Q: The target is the molybdopterin synthase sulfur carrier subunit from the Bacteroidota/Chlorobiota group: MMVTVRLPGSLRSFAGNKSECSMDGATVDEVLQNLTKQYAGLRFQLYAESGELRRFVNIFVNKDDIRGLHAGHTNVRTGDVISIIPSIAGG

The starting binder is an antibody Fv: VH: EVQLQQSGAELVKPGASVKLSCTASGFTDTDYVDHWVKQRPEQGLEWIGRINTLLGIIKYDPKFQGKATITADTSSNSAYLQLSSLTSEDTAVYYCSRKEFFSTDEYWGQGTLVTVSA VL: DIQMTQSPSSLSASLGGKVTITCKASQDIDKELAWYQHKPGKGPRLLIHYAKVLQPGIPSRFSGSGSGRDYSFSISNLEPEDIATYYCLQWYDLRTFGGGTKLEIK

Predicted complex (target, then binder):
């Protein structure tokens, strides 16, 4: 599945200054794995040392927060948009 | 396909040390976090600690600080738990588990029984 | 260190029935809680992640809910294969298991 990943301004310097990337994957987990394989600097921006997604990093598939769906197991389809949105409260 | 295989049962004397192993097969060559968990006879599960292989960071539950030493060998796809200064309180089944970075999936070994007996 | 208080310690229920297990954390853990099934001779099995998210292959008769400090886990339409001990686990700061709930089906 080919999806678009939208990056917030604060993360673009870790991804070649791109605001969007095309990534392959069948689930959110697979897309994020492929994204961070290509842009290793994003790894620490998205994940804590525990290996869990940082509390202040929100992942949306289209308009839906994945924590309200199936978290990393959330399926994606070609043409879906994954948005990475830092929480305002966390910074 | 994906499997965590733990080392065989151990019968050891008080005051000794033991080193348990957990070897993974069928995993992709990615970063992961390995966890160790203890279960005493007729008791619940207790988390011992974890090793993050990407960062080289090891964390322990304070209860196991000084008792347990967690290491890993990525070349053999193995994790290790060493228990020191064994007492009867260390008699338990010890489980390893692995969570790959960027995944909510977890895998568990079958458990290793350690019996500490004089 | 975060303590997890799990209730009850044991349950007995009929096939086809429903049971509910609770866990209370010593502090707000922001839904960073999982539920595990453990059967003798096997490693634990992750059922629910992030308080309510079912793992792939887990039947929908398992469910979880809660927020803050208070979390619940339910099994509906009980089947013989559900005989096990169930644990909550917080992963907000390090990890802590609840004391466990042994489920028997009469």
């Amino acid at each position: 599945m080919m999806v678009t990943v939208r990056l917030p301004g604060s993360l673009r310097s870790f991804a070649g200054n791109k605001s969007e990337c095309s990534m392959d994957g069948a689930t959110v987990d697979e897309v994020l794995q492929n994204l961070t394989k290509q842009y290793a600097g994003l790894r620490f921006q998205l994940y804590a040392e525990s290996g869990e997604l940082r509390r202040f990093v929100n992942i949306f598939v289209n308009k839906d927060d994945i924590r309200g769906l199936h978290a990393g197991h959330t399926n994606v389809r070609t043409g879906d948009v994954i948005s990475i949105i830092p929480s305002i409260a966390g910074g | 396909e994906v499997q965590l295989q733990q080392s065989g049962a151990e019968l050891v004397k008080p005051g000794a040390s033991v080193k348990l192993s957990c070897t993974a097969s069928g995993f992709t060559d990615t970063d992961y976090v390995d966890h160790w968990v203890k279960q005493r006879p007729e008791q619940g599960l207790e988390w011992i600690g974890r090793i993050n292989t990407l960062l080289g960071i090891i964390k322990y539950d304070p209860k196991f600080q000084g008792k347990a030493t967690i290491t890993a060998d990525t070349s053999s796809n193995s994790a290790y738990l060493q228990l020191s200064s064994l007492t009867s309180e260390d008699t338990a089944v010890y489980y390893c588990s692995r969570k790959e970075f960027f995944s909510t999936d977890e895998y568990w070994g079958q458990g290793t029984l350690v019996t500490v007996s004089a | 260190d975060i303590q997890m208080t799990q209730s009850p310690s044991s349950l007995s229920a009929s096939l086809g029935g429903k049971v509910t297990i609770t866990c209370k954390a010593s502090q707000d853990i922001d839904k960073e809680l999982a539920w595990y099934q453990h059967k003798p001779g096997k490693g634990p099995r992750l059922l629910i992640h992030y308080a309510k998210v079912l793992q792939p292959g887990i039947p929908s008769r398992f469910s979880g809910s809660g927020s803050g400090r208070d979390y619940s886990f339910s099994i509906s339409n009980l089947e013989p294969e559900d005989i096990a001990t169930y644990y909550c686990l917080q992963w907000y700061d390090l990890r802590t298991f609840g004391g466990g709930t042994k489920l028997e089906i009469k």

How does it sit?

A: All structures and outcomes here are computed predictions, not laboratory measurements. Numbering is sequential along each chain; binder residues are marked heavy or light, and the rest are the target's. The heavy chain covers the target's Arg43, Phe44 and the loop from Tyr47 to Glu52, reaching across to Asp29 and His73. The light chain meets Glu52, Arg55 and the region from Arg67 to His73.

Q: The first step changes heavy Asn52 to Ala and heavy Lys99 to Arg. What happens?

A: Heavy Asn52 hydrogen-bonds to the Glu49 backbone, while heavy Lys99 bonds to the Gly51 backbone and rests against Glu52. The pair ranks far worse than the start, which remains the incumbent, the best design so far. No reliable bound structure emerges, so neither edit can be singled out.

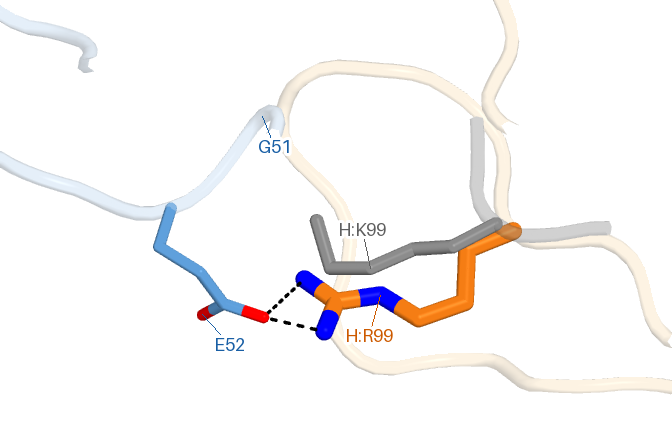
Heavy Lys99 to Arg near Gly51 and Glu52, with the old side chain gray, the new one orange and target residues blue. Here and below, any dashes link polar atoms that lie close in one sampled model; some don't hold up in repeat predictions, and the text doesn't count them.

Q: What about heavy Leu54 to Trp with light Val53 to Trp?

A: The leucine lies against Arg43, the valine against His70 and Ala71. Predicted affinity falls. Heavy Trp54 trades Arg43 for Phe44 and Gly51, and light Trp53 adds Arg67 and a bond to the Leu69 backbone. Despite the added contacts, one or both rings may be too bulky.

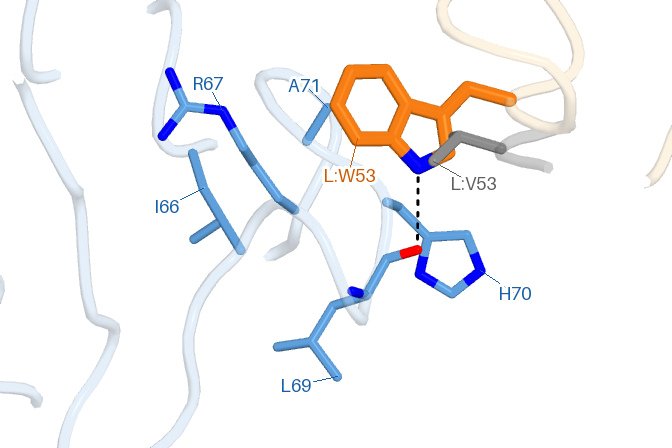
Light Val53 to Trp, with target Arg67, Leu69, His70 and Ala71.

Q: And heavy Leu55 to Tyr?

A: This leucine touches Phe44 and Glu49. The modelled interface improves, making this the incumbent. The tyrosine also reaches Tyr47 and Ala48, and hydrogen-bonds to Arg54 and the backbones of Phe44 and Tyr47. A ring with a polar tip seems to suit this loop, outweighing contacts lost by heavy Ile57 and heavy Lys99.

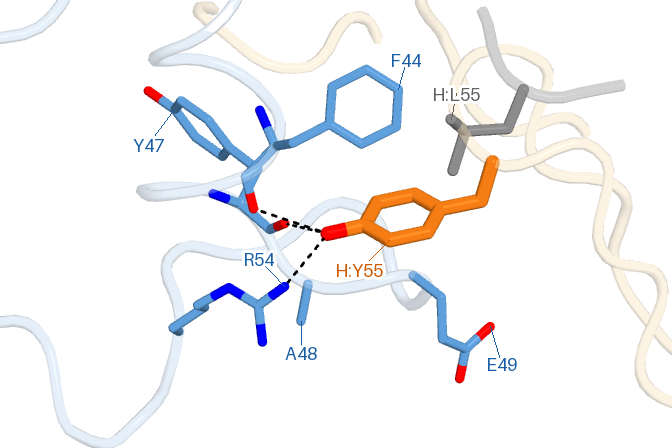
Heavy Leu55 to Tyr among target Phe44, Tyr47, Ala48, Glu49 and Arg54.

Q: How does heavy Tyr55 to Phe fare with light Glu32 to Tyr?

A: Heavy Tyr55 makes those hydrogen bonds, and light Glu32 forms a salt bridge with Arg55. The result is inferior by the score. Heavy Phe55 keeps the packing but lacks the bonding hydroxyl; light Tyr32 touches Arg55 without pairing charges. Either loss could be responsible.

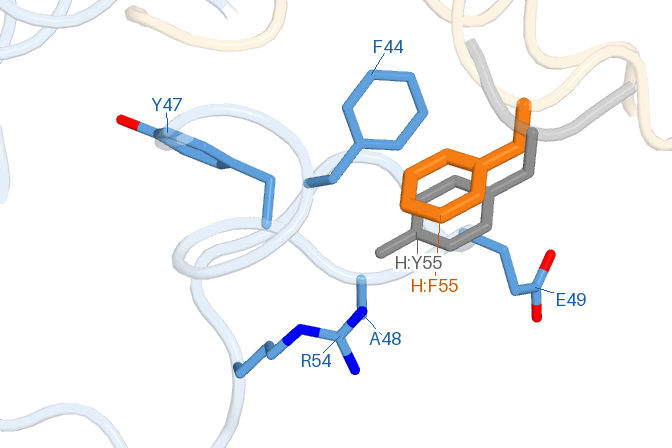
Heavy Tyr55 to Phe beside target Phe44, Tyr47 and Arg54.

Q: What follows from heavy Asp31 to Leu and light Val53 to Ile?

A: The aspartate pairs with Arg43, and the valine sits on His70 and Ala71. Predicted affinity rises, and both edits join the incumbent. Heavy Leu31 packs against Arg43, which also loses a salt bridge to heavy Asp29, while light Ile53 keeps the valine's partners. Nonpolar contact with arginine's long side chain may help, but this step cannot separate the edits.

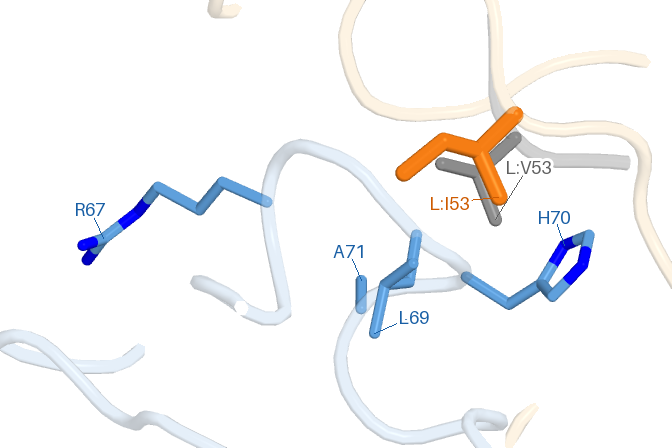
Light Val53 to Ile next to target His70 and Ala71.

Q: What does heavy Ile57 to His do?

A: The isoleucine only grazes Glu49. The ranking hardly moves, so the incumbent stays. The histidine hydrogen-bonds to Glu49, whose salt bridge switches from heavy Arg50 to heavy Lys59. Gains and losses plausibly cancel.

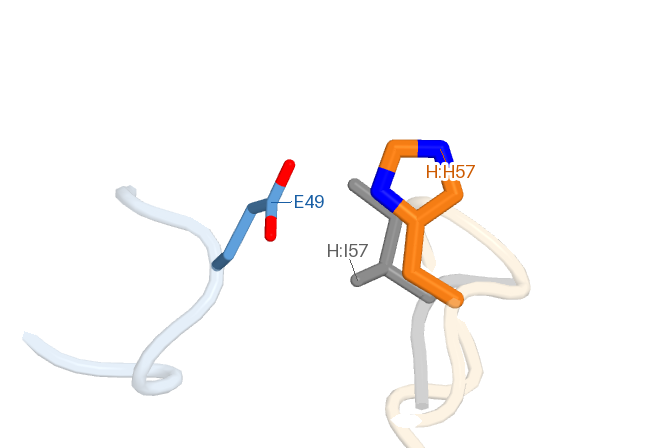
Heavy Ile57 to His beside target Glu49.

Q: Suppose the step is heavy Tyr55 to Leu plus heavy Phe101 to Ile?

A: The tyrosine bonds to Phe44, Tyr47 and Arg54; the phenylalanine covers Tyr47 and Gly51. The modelled interface deteriorates sharply. Heavy Ile101 retains both partners, but heavy Leu55 reaches only Phe44, making the missing tyrosine the likelier cause.

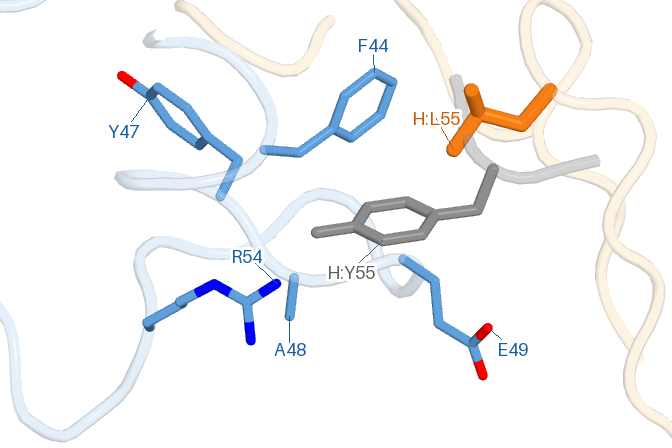
Heavy Tyr55 to Leu, with target Phe44, Tyr47 and Arg54.

Q: And heavy Phe101 to Val alone?

A: Again the old ring lies on Tyr47 and Gly51. Predicted affinity is essentially unchanged, and the edit is not kept. Valine still touches Tyr47, suggesting that this position does not need an aromatic ring.

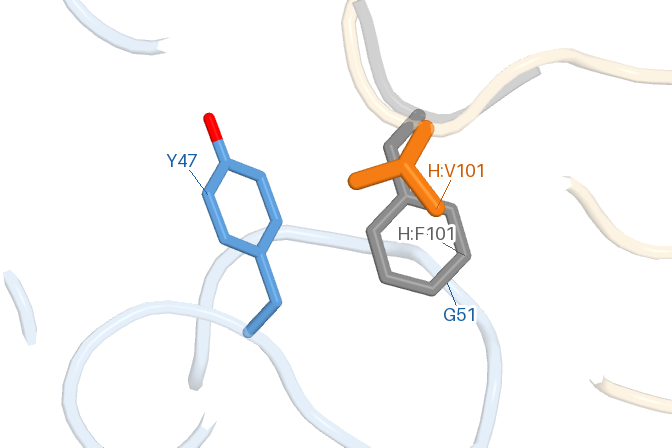
Heavy Phe101 to Val near target Tyr47 and Gly51.

Q: What of heavy Ile58 to Val with light Glu32 to Tyr?

A: The isoleucine has no lasting target contact, and the glutamate pairs with Arg55. This ranks about level with the incumbent, which stands. Heavy Val58 stays out of the interface, and light Tyr32 leans on Arg55. The salt bridge appears replaceable, which points to the lost hydroxyl as the earlier problem with heavy Phe55.

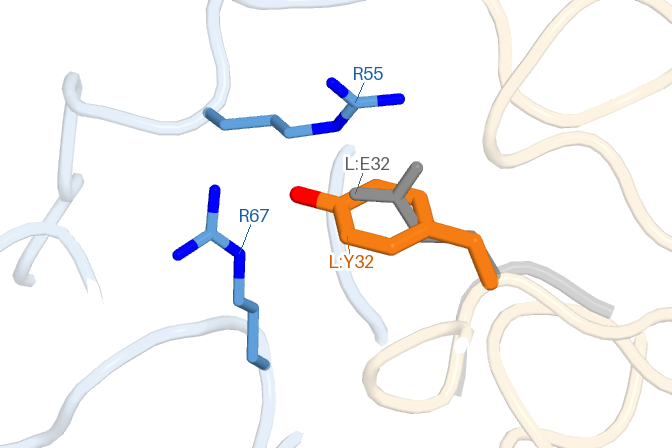
Light Glu32 to Tyr, with target Arg55 and Arg67.

Q: How about heavy Tyr55 to Ile?

A: The tyrosine spans Phe44 and Tyr47 through Glu49 and bonds to Arg54. This edit is predicted to impair binding severely. Isoleucine keeps only Phe44, probably because it has neither the reach nor the hydroxyl to engage the loop.

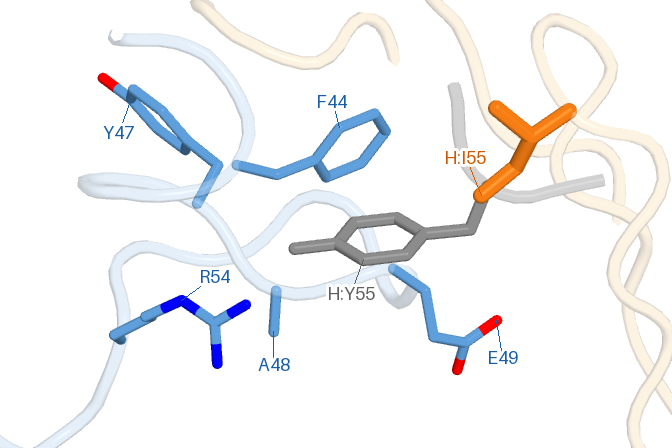
Heavy Tyr55 to Ile among target Phe44, Tyr47, Ala48, Glu49 and Arg54.

Q: What comes of heavy Leu54 to Val and light Ile53 to Leu?

A: Heavy Leu54 contacts Arg43 and Phe44, and light Ile53 contacts His70 and Ala71. The design ranks worse. Light Leu53 holds the same partners, but heavy Val54 loses Arg43, and neighbouring heavy Tyr55 loses its bonds to Phe44 and Arg54. The shorter valine may unsettle that loop, though it is not tested alone.

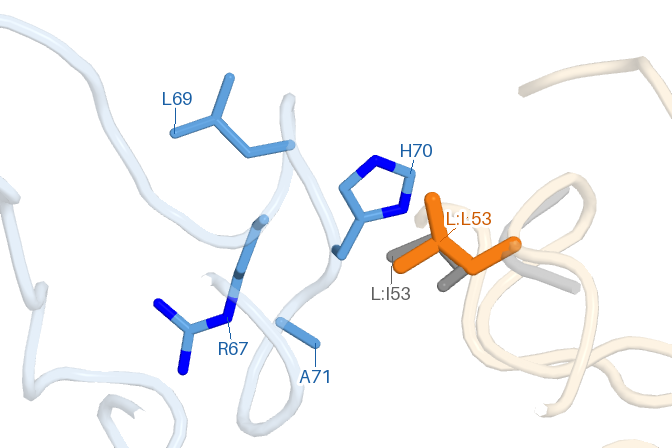
Light Ile53 to Leu beside target His70 and Ala71.

Q: And light Ile53 to Val, restoring the starting residue?

A: The isoleucine rests on His70 and Ala71. By the score the designs are comparable, so the incumbent keeps it. Valine touches only His70, apparently at little cost. That suggests heavy Leu31 supplied most of the gain when it arrived with light Ile53.

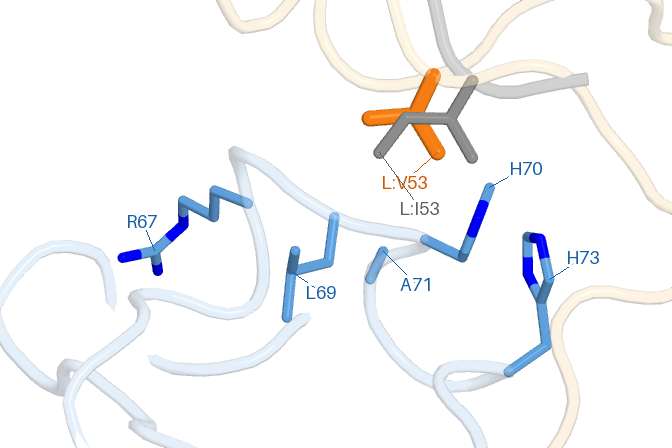
Light Ile53 to Val near target His70, Ala71 and His73.

Q: What happens with heavy Phe102 to Val and heavy Ser103 to Asp?

A: The phenylalanine lies against Leu32, Gln33 and Tyr47, and the serine just brushes the target's Asp29. Predicted affinity falls. Heavy Val102 meets the same residues with a smaller side chain, while heavy Asp103 puts a negative charge near that target aspartate. Repulsion, thinner packing or both could explain it.

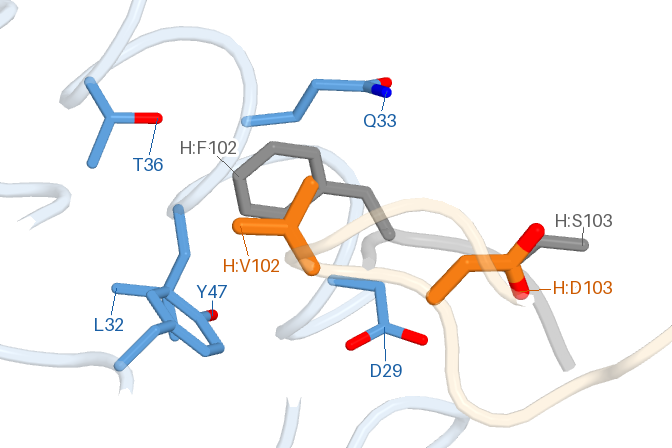
Heavy Phe102 to Val and heavy Ser103 to Asp, with target Asp29, Leu32, Gln33 and Tyr47.

Q: How do heavy Ile57 to Thr and heavy Phe101 to Ile fare?

A: The isoleucine scarcely reaches Glu49, and the phenylalanine covers Tyr47 and Gly51. Together the edits are predicted to improve binding, and both enter the incumbent. Heavy Thr57 packs against Glu49 and hydrogen-bonds to it, heavy Ile101 keeps the ring's partners, and heavy Lys99 regains its Gly51 bond. Unlike histidine, threonine leaves heavy Arg50 paired with Glu49, which may matter, but neither edit is isolated.

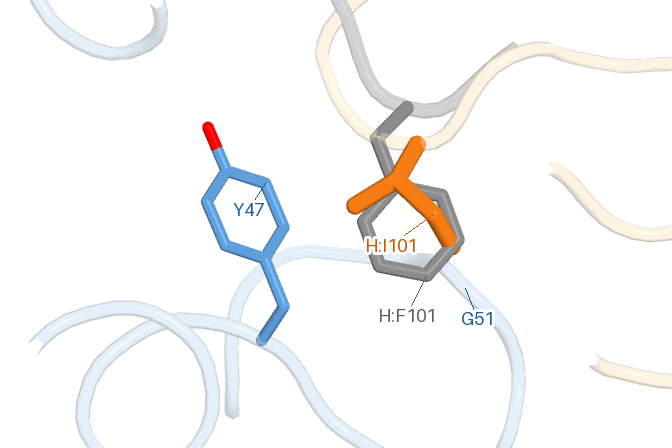
Heavy Phe101 to Ile next to target Tyr47 and Gly51.

Q: What about heavy Arg50 to Thr with heavy Thr104 to Arg?

A: The arginine pairs with Glu49 and touches Ser50; the threonine hydrogen-bonds to the target's Asp29 and His73. The result is far inferior by the score. Heavy Thr50 makes no persistent contact, although heavy Lys59 takes over the Glu49 bridge. Heavy Arg104 pairs with the target's Asp29 but loses the threonine's hydrogen bonds. The new charge pairs seemingly cannot replace the original fit.

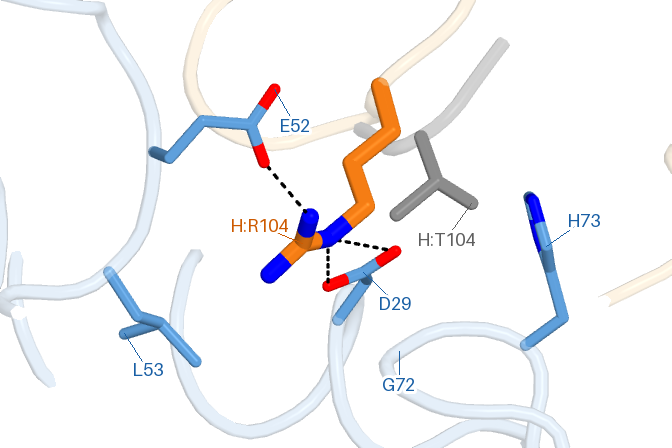
Heavy Thr104 to Arg near target Asp29 and His73.

Q: Which design ranks best overall?

A: The one carrying heavy Leu31, heavy Tyr55, heavy Thr57, heavy Ile101 and light Ile53, which ranks far better than the start and has a confidently predicted interface: VH: EVQLQQSGAELVKPGASVKLSCTASGFTDTLYVDHWVKQRPEQGLEWIGRINTLYGTIKYDPKFQGKATITADTSSNSAYLQLSSLTSEDTAVYYCSRKEIFSTDEYWGQGTLVTVSA VL: DIQMTQSPSSLSASLGGKVTITCKASQDIDKELAWYQHKPGKGPRLLIHYAKILQPGIPSRFSGSGSGRDYSFSISNLEPEDIATYYCLQWYDLRTFGGGTKLEIK

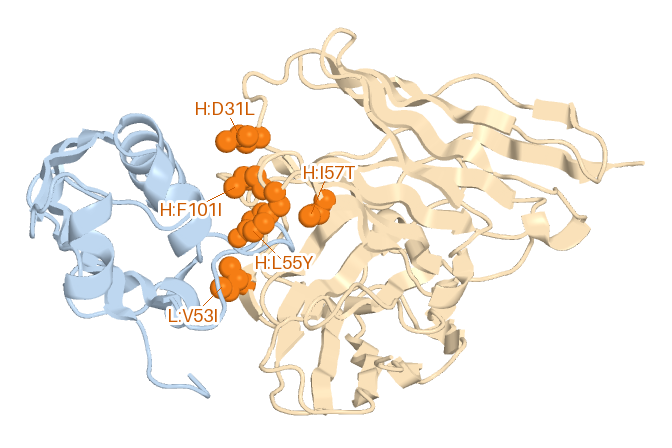
The final complex, target pale blue and binder pale orange, with side chains that differ from the start as orange spheres.

Q: What does this target want from a binder?

A: The predictions most clearly favor tyrosine at heavy 55, its ring against Phe44 and the following loop, its hydroxyl bonding to backbone and Arg54. They also favor leucines at heavy 31 and probably heavy 54 against Arg43, and a small polar residue at heavy 57 facing Glu49, alongside isoleucine at heavy 101. Heavy 101 and light 53 accept more than one nonpolar side chain, and light 32 appears to tolerate tyrosine.

Paired edits suggest, less certainly, keeping heavy Arg50, heavy Asn52 and heavy Lys99 for polar contacts with the loop, heavy Phe102 for broad packing, and heavy Thr104 for hydrogen bonds. The predictions disfavor aliphatic residues at heavy 55, tryptophans together at heavy 54 and light 53, and possibly an acid at heavy 103, beside the target's Asp29.